# Fitting an antibody to an actinomycete heme-binding protein

This site asks a binder to pair with charged helical side chains while also fitting nonpolar patches and polar loops, replacing the water it displaces with suitable partners. The target is a heme-binding protein from Actinomycetes, and the binder is an antibody Fv.

Target sequence: MAETPRLPGLTLADADWLVAAALETGGERGWPPLAVAVLDVSGSVIALRRADGGMPMTSRIAVAKARTALLSLLPSGQLQLPGPIVDSIQHLYGGDFVPYAGGVLITDHDVVLGAAGASGAHAKEDEEAVQTAADRWHEHRAG

Starting design: VH: QITLKESGPTLVKPTQTLTLTCTVSGFSVTSDEVHWIRQPPGKALEWLGVIFILGGTIYNAAFMSRLTITKDNSKNQVVLTMNNMDPVDTATYYCARARTARYYFDYWGQGTLVTVSS VL: DIQMTQSPSSLSASVGDRVTITCKASQDIEDDVAWYQQKPGKAPKLLIYDADRRHTGVPDRFSGSGYGTDFTFTISSLQPEDIATYFCQQYDKYPRTFGQGTKLEIK

A model of the two together, with the target as the first chain:
Amino acid sequence: MAETPRLPGLTLADADWLVAAALETGGERGWPPLAVAVLDVSGSVIALRRADGGMPMTSRIAVAKARTALLSLLPSGQLQLPGPIVDSIQHLYGGDFVPYAGGVLITDHDVVLGAAGASGAHAKEDEEAVQTAADRWHEHRAG
Amino acid sequence: QITLKESGPTLVKPTQTLTLTCTVSGFSVTSDEVHWIRQPPGKALEWLGVIFILGGTIYNAAFMSRLTITKDNSKNQVVLTMNNMDPVDTATYYCARARTARYYFDYWGQGTLVTVSS
Amino acid sequence: DIQMTQSPSSLSASVGDRVTITCKASQDIEDDVAWYQQKPGKAPKLLIYDADRRHTGVPDRFSGSGYGTDFTFTISSLQPEDIATYFCQQYDKYPRTFGQGTKLEIK
Repeated sequence: MAETPRLPGLTLADADWLVAAALETGGERGWPPLAVAVLDVSGSVIALRRADGGMPMTSRIAVAKARTALLSLLPSGQLQLPGPIVDSIQHLYGGDFVPYAGGVLITDHDVVLGAAGASGAHAKEDEEAVQTAADRWHEHRAG
Repeated sequence: QITLKESGPTLVKPTQTLTLTCTVSGFSVTSDEVHWIRQPPGKALEWLGVIFILGGTIYNAAFMSRLTITKDNSKNQVVLTMNNMDPVDTATYYCARARTARYYFDYWGQGTLVTVSS
Repeated sequence: DIQMTQSPSSLSASVGDRVTITCKASQDIEDDVAWYQQKPGKAPKLLIYDADRRHTGVPDRFSGSGYGTDFTFTISSLQPEDIATYFCQQYDKYPRTFGQGTKLEIK
């Protein structure tokens, strides 16, 4: 039995489902191999997978995009900040701020449950993969 | 079925404040974004602003000093408030949905014509 | 702000004709372009997104292409029900901006 206090949000099963759905989307679309991360509300990794053939750097970038979504409360690609401001924020967060498409929030109504991030394809494709996974996850849990 | 419907006054006097309500059905304002766009008679569409699922907003800088967008999640409604109306603000006002991280407007309300005159 | 310049402003064509409308962005917006149809007195309706993807339920005669700054919308065989104004929209940057529209009429 778990004696640790529970954080509200995504379970490991939820995170595994989301990661698998995002990787499946990338494969179906014929995109380059993705790394996909799912984080809890604290920004800690619940699950991370990198498809074979993906560059090692994509694992960390996927996590960073998801953290950026949590920090901004927006998809990571929606931030339109001047370069000097991005640099300042990156200094504050140790470079773990990647304001490019590929990170999205996982929510239930107005409650943030966590975030998902992807890297390995074009940023827009990364974002589509994790948002499609989120959409499918919402449909899955509703039915 | 996804629907959006704008409601509010159709006639506003100069200097008055316009308040329009977008009531949505078939999706939640906690799941998808709602944008406001207007179309002056015979002219191009103008994007006014957006409210995101968590309540953050971005406004078109041209209107930002007099524009506020808010929402009521329990009523599934988004409210546009625009101060200091002028006859040049006469337009059909639309609300529209963008799915989170999909950015284009896949469903629009029918619009409401707001006339600003004495 | 990104300017979307649409051409032509009006167009008259016969049923069965191929119709082409263009849209030029003032800067590179990749494929972040949507095309809408607006019939008189009605709300806009999404036809094409990401420059070349048809929205669900949109007939095959509607298509789009382009990348970067130059975008094309095509109706392969004009039908009577296609009388409308068509416009492009960019969603690469805020504010979202629209072309001025192309009014399409049947001869």

All structures and binding changes here are a model's predictions, not measurements. Antibody residues carry H: or L: for the heavy or light chain, each numbered sequentially, and target residues have no prefix. Each step makes one or more swaps in the parent, the best design so far. Swaps carry forward only if the variant scores above it.

## L:Y94W

Q: L:Tyr94 in CDR-L3 lies against Gln78 and Gln80 and hydrogen-bonds to both. What does tryptophan do here?

A: It is predicted to bind far worse. The model cannot place the variant reliably, perhaps because the larger ring does not fit beside the glutamines.

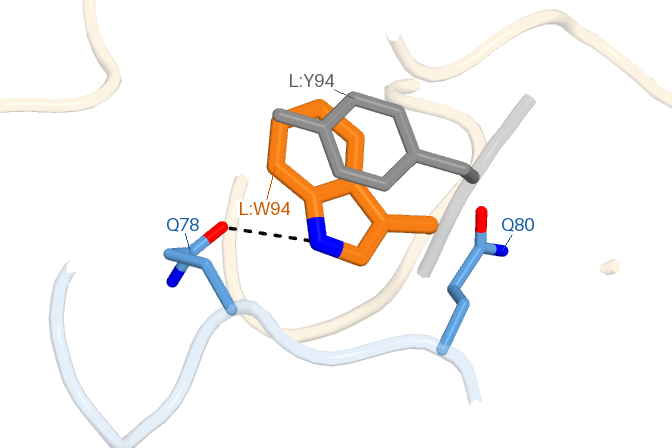
L:Y94W beside Gln78 and Gln80, with the old side chain gray, the new one orange and target residues blue. Only one of the repeated predictions is pictured each time, with dashes for its possible hydrogen bonds; some don't hold up in repeat predictions, and the text doesn't count them.

## H:A101H

Q: H:Ala101 in CDR-H3 rests on Glu127 and Gln131. How does histidine compare?

A: Predicted affinity falls sharply, and no dependable pose emerges. The space against this helix probably admits a methyl group but not a ring.

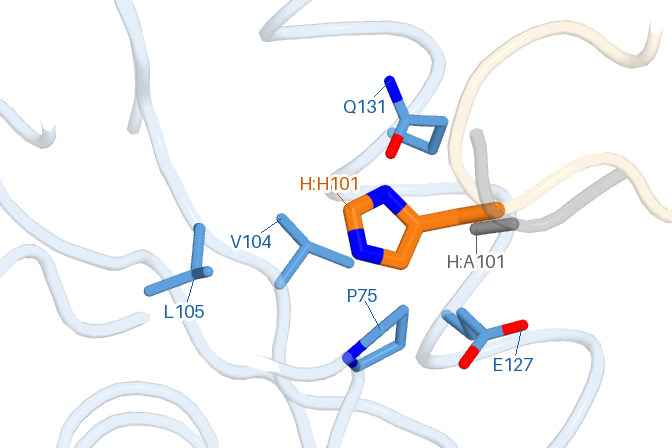
H:A101H with Pro75, Glu127 and Gln131.

## H:R99K

Q: H:Arg99 in CDR-H3 forms a salt bridge with Asp135. What happens with lysine?

A: Predicted binding is about unchanged, so the parent stays. Lysine only grazes Asp135, suggesting that this bridge is dispensable in the current parent.

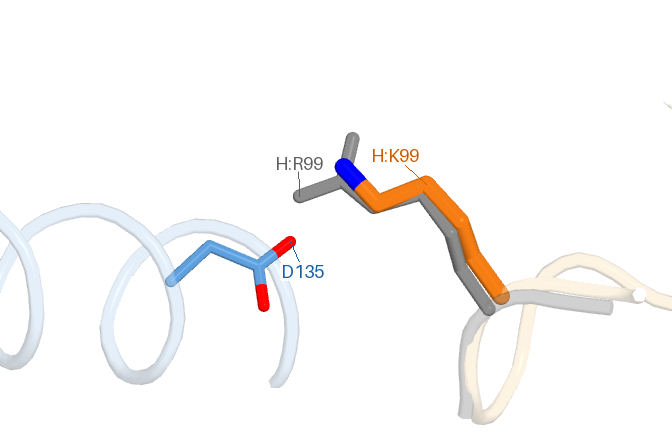
H:R99K near Asp135.

## H:R102L + L:R96Y

Q: H:Arg102 in CDR-H3 touches Gln131, hydrogen-bonds to Thr132 and pairs with Asp135, while L:Arg96 in CDR-L3 brushes Gln78 and Gln80. What if they become leucine and tyrosine?

A: The variant scores far below the parent, and its placement is uncertain. Leucine's inability to make arginine's polar bonds is a plausible cause, though either swap could be responsible.

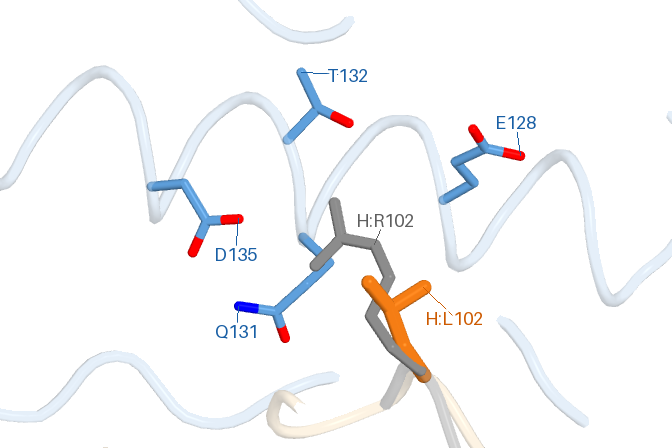
H:R102L with Glu128, Gln131, Thr132 and Asp135.

## H:G56T

Q: H:Gly56 in CDR-H2 makes no lasting contact. What follows when it becomes threonine?

A: Predicted affinity rises, making this the parent. Threonine settles against Leu74, and H:Tyr103 gains a hydrogen bond to Gln78. The small side chain probably covers nonpolar surface that glycine leaves exposed.

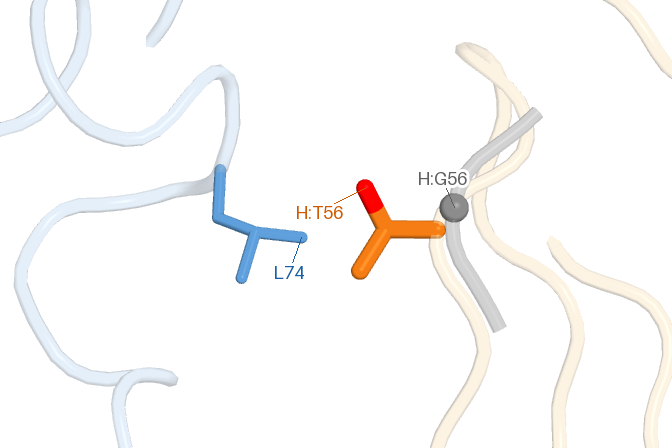
H:G56T beside Leu74.

## L:Y94S

Q: L:Tyr94 now hydrogen-bonds to Gln78 and leans on Gln80. How does serine fare?

A: It is expected to reduce affinity greatly, and the model finds no convincing pose. With tryptophan also disfavored, this position seems to need tyrosine's particular combination of ring and hydroxyl.

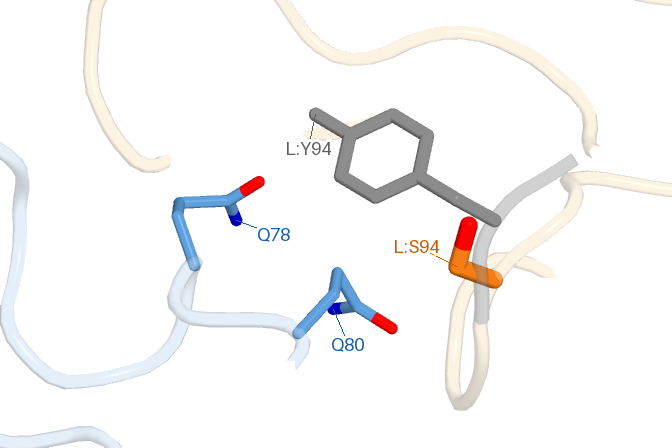
L:Y94S beside Gln78 and Gln80.

## H:S31R

Q: H:Ser31 in CDR-H1 has no consistent target partner. What does arginine change?

A: The swap is predicted to strengthen binding and is kept. Arginine forms a salt bridge with Asp135 and lies against His138. Its reach and charge apparently outweigh losing the framework hydrogen bond from H:Asn73 to Asp110 and the packing of L:Tyr94 against Gln80.

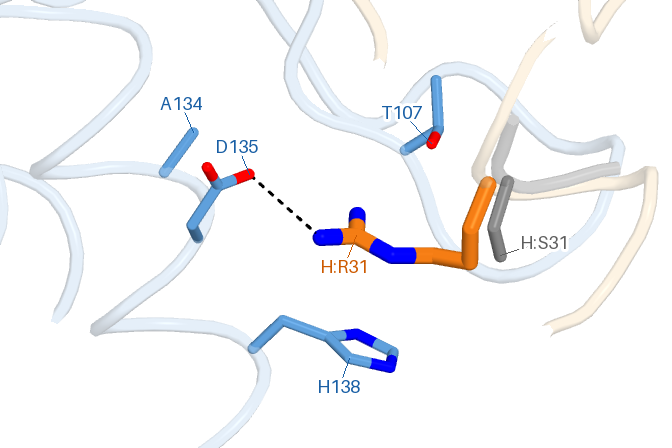
H:S31R with Thr107, Ala134, Asp135 and His138.

## H:L54V + L:D92Y + L:K93L

Q: H:Leu54 in CDR-H2 touches Leu73, Asp110 and Val112. In CDR-L3, L:Asp92 makes a backbone hydrogen bond with Gln80, which L:Lys93 also contacts. What comes of valine, tyrosine and leucine, respectively?

A: The variant is predicted to bind better and becomes the parent. H:Val54 trades Leu73 for Leu105, L:Leu93 stays on Gln80, and L:Tyr92 has no regular partner. Nearby, H:Phe52 shifts from Gln78 to Pro75, H:Ile53 meets Thr107, and H:Thr56 hydrogen-bonds to the Leu73 backbone. CDR-H2 may sit more snugly, but no single swap can take the credit.

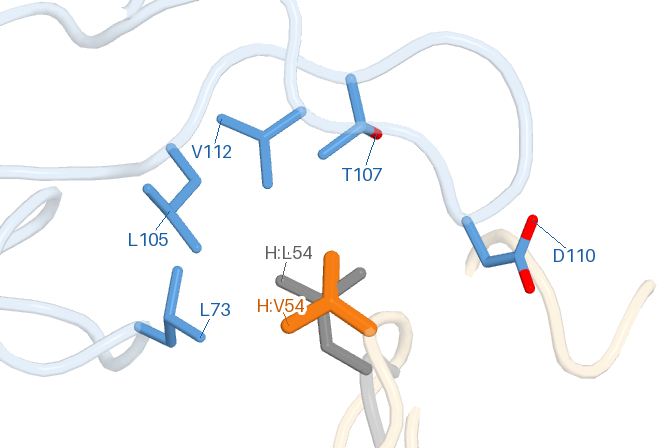
H:L54V with Leu73, Leu105, Asp110 and Val112.

## H:R102Q + L:E30T + L:D32Q

Q: H:Arg102 pairs with Glu128 and Asp135 and contacts Gln131 and Thr132. In CDR-L1, L:Glu30 skims His122 and Lys124, while L:Asp32 forms a salt bridge with Lys124. What if all three become neutral?

A: Predicted affinity falls steeply. H:Gln102 and L:Thr30 hold no stable contacts, and L:Gln32 merely rests on Lys124. The missing salt bridges are the likely cost, although their shares cannot be separated.

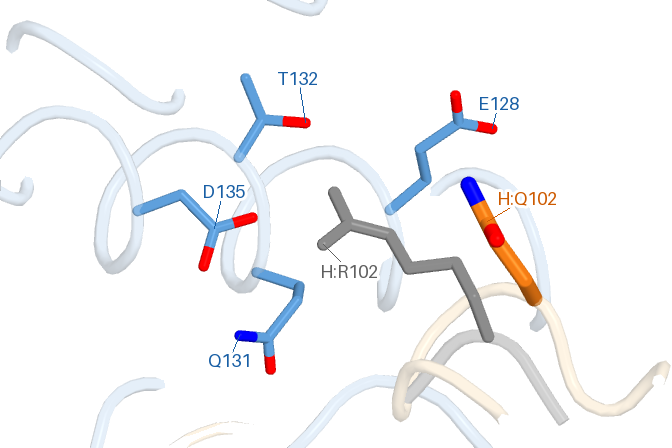
H:R102Q with Glu128, Gln131, Thr132 and Asp135.

## H:R99K in the current parent

Q: H:Arg99 still pairs with Asp135. How does lysine compare in this background?

A: This time it scores below the parent. Lysine makes no sustained contact, and H:Arg102 lets go of Glu128 and Gln131. The swap's effect seems to depend on the surrounding interface, given its earlier neutrality.

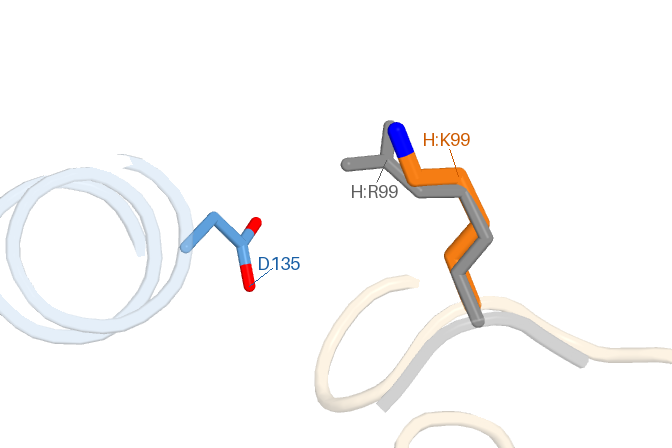
H:R99K with Asp135.

## H:Y103R

Q: H:Tyr103 in CDR-H3 lies against Gln78 and Glu127, hydrogen-bonding to the latter. What does arginine do there?

A: It is predicted to weaken binding. Arginine only brushes the target's Gly77, Gln78, Ala101 and Glu127. A complementary charge apparently cannot replace the ring's packing and the hydroxyl's bond.

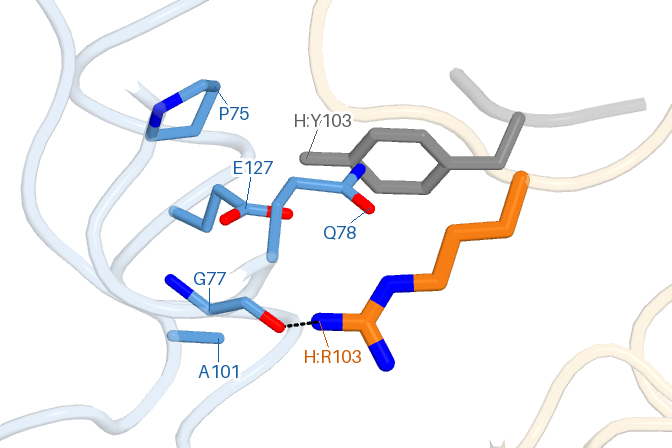
H:Y103R with Pro75, Gly77, Gln78 and Glu127.

## H:T56W

Q: H:Thr56 touches Leu74 and hydrogen-bonds to the Leu73 backbone. What happens with tryptophan?

A: The variant is predicted to bind much worse. Tryptophan bonds to the Ser72 backbone and rests on Leu73, but H:Phe52 loses Pro75, and H:Val54 loses Leu105 and Asp110. The bulky ring probably displaces a loop in which threonine fits.

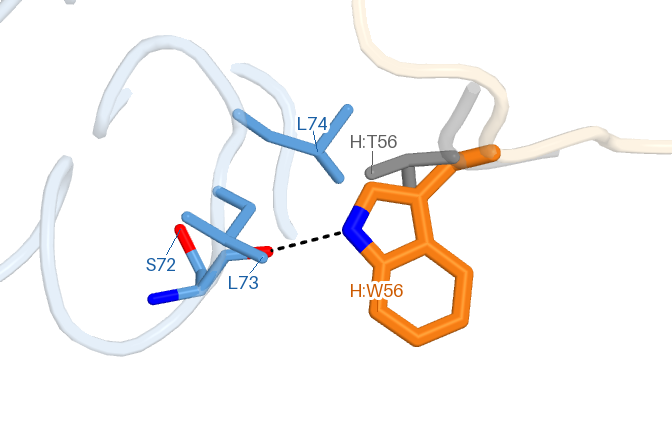
H:T56W with Ser72, Leu73 and Leu74.

## H:T30K

Q: H:Thr30 in CDR-H1 sits against His109. How does lysine fare?

A: It is expected to reduce affinity. Lysine touches His109 and Asp110 without forming a salt bridge. Elsewhere, H:Thr100 loses Gln131, H:Ala101 loses Glu127, and L:Asp50 loses its bridge to Lys124, suggesting that the whole antibody shifts.

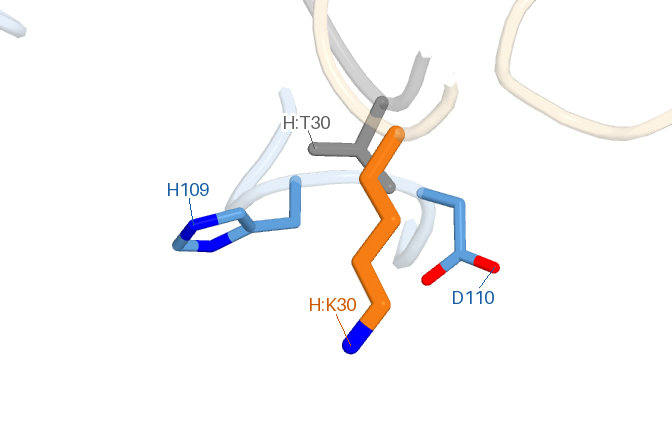
H:T30K beside His109 and Asp110.

## H:V54R

Q: H:Val54 nestles among Leu105, Asp110 and Val112. What if it becomes arginine?

A: The variant scores far below the parent, with no trustworthy pose. Despite Asp110, this largely nonpolar patch probably suits leucine or valine better than a long, charged side chain.

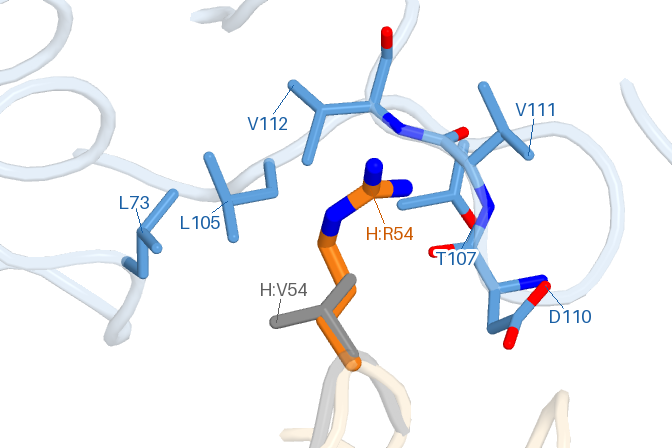
H:V54R laid onto the parent's pose, with Leu73, Leu105, Asp110 and Val112.

## H:I53L + H:V54Y

Q: H:Ile53 contacts Thr107, while H:Val54 meets Leu105, Asp110 and Val112. What do leucine and tyrosine bring?

A: Predicted affinity drops heavily, and the complex cannot be modelled with confidence. Tyrosine may be too large for the patch, as arginine may be, but H:I53L could contribute too.

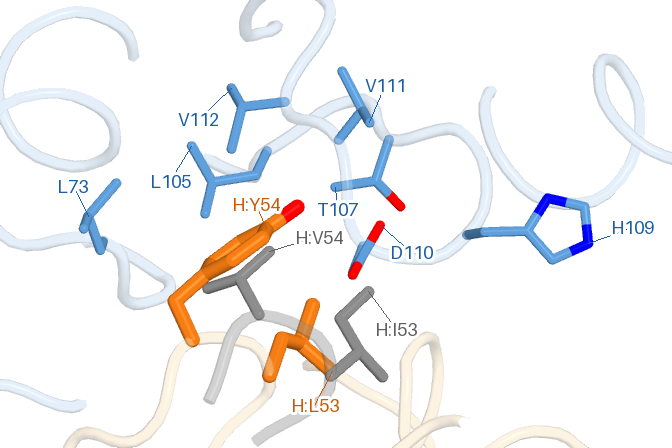
H:I53L + H:V54Y with Leu105, Thr107, Asp110 and Val112.

## H:D32Y + H:T57I

Q: Neither H:Asp32 in CDR-H1 nor H:Thr57 in CDR-H2 regularly touches the target. What happens with tyrosine and isoleucine?

A: The pair is expected to enhance affinity and is carried forward. Neither new residue engages the target steadily, so direct contacts do not explain the gain. H:Arg99 adds a salt bridge with Glu128, H:Phe52 regains Gln78 and H:Thr100 meets Pro75, while H:Ile53 loosens from Thr107 and H:Arg102 from Gln131 and Thr132. The swaps may act indirectly through loop shape.

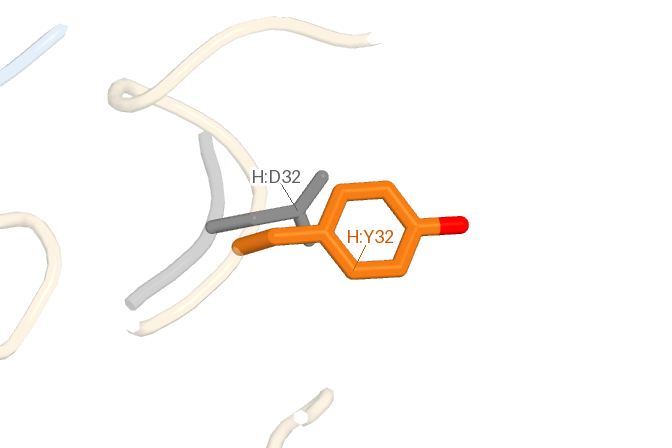
H:D32Y, with no target residue close enough to draw.

## H:I53E

Q: H:Ile53 now only grazes Thr107 and Asp110. How does glutamate compare?

A: It is predicted to bind worse. Glutamate makes faint contact with His109 and Asp110, and H:Val54 moves from Asp110 and Val112 to Thr107. Repulsion from Asp110 may push the loop aside.

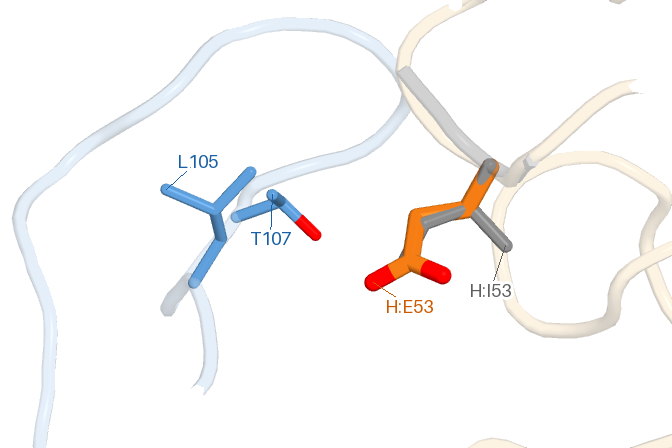
H:I53E near Leu105 and Thr107.

## The resulting design

The best design carries H:S31R + H:D32Y + H:L54V + H:G56T + H:T57I + L:D92Y + L:K93L. It is predicted to bind far better than the start, with a confidently modelled interface.

Final design: VH: QITLKESGPTLVKPTQTLTLTCTVSGFSVTRYEVHWIRQPPGKALEWLGVIFIVGTIIYNAAFMSRLTITKDNSKNQVVLTMNNMDPVDTATYYCARARTARYYFDYWGQGTLVTVSS VL: DIQMTQSPSSLSASVGDRVTITCKASQDIEDDVAWYQQKPGKAPKLLIYDADRRHTGVPDRFSGSGYGTDFTFTISSLQPEDIATYFCQQYYLYPRTFGQGTKLEIK

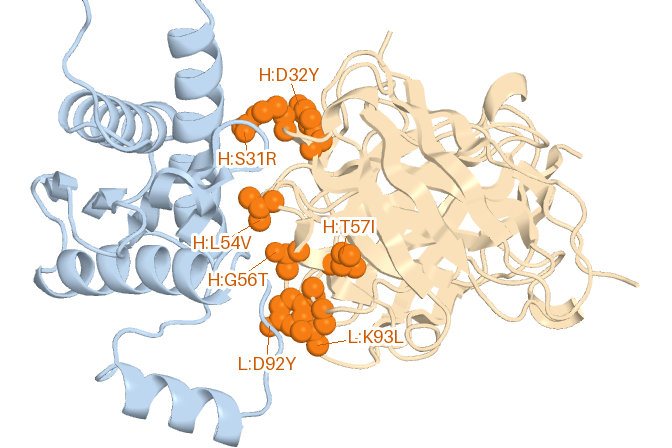
The final complex, with the target pale blue, the binder pale orange and side chains that differ from the start as orange spheres.

## What this target wants

Along the acidic helix bearing Glu128 and Asp135, the predictions favor long, positive side chains: H:Arg31, H:Arg99 and probably H:Arg102, which is changed only alongside other residues. Beside them, they favor a small H:Ala101 and an aromatic H:Tyr103 that hydrogen-bonds to Glu127.

On the light chain, L:Tyr94 is preferred against Gln78 and Gln80. L:Asp31, L:Asp32 and L:Asp50 offer negative charge to Lys124, though none is tested alone.

The nonpolar surface suits compact CDR-H2 residues, with H:Val54 on Leu105 and Val112, and H:Thr56 joining H:Phe52 on Leu74.

The predictions argue against bulky side chains at H:54, H:56 and H:101, an acid at H:53, and replacing either contact tyrosine. They also discourage adding positive charge merely because a target acid is near, as at H:30, H:54 and H:103. Charge appears to help where it can form a salt bridge while leaving most neighboring contacts in place.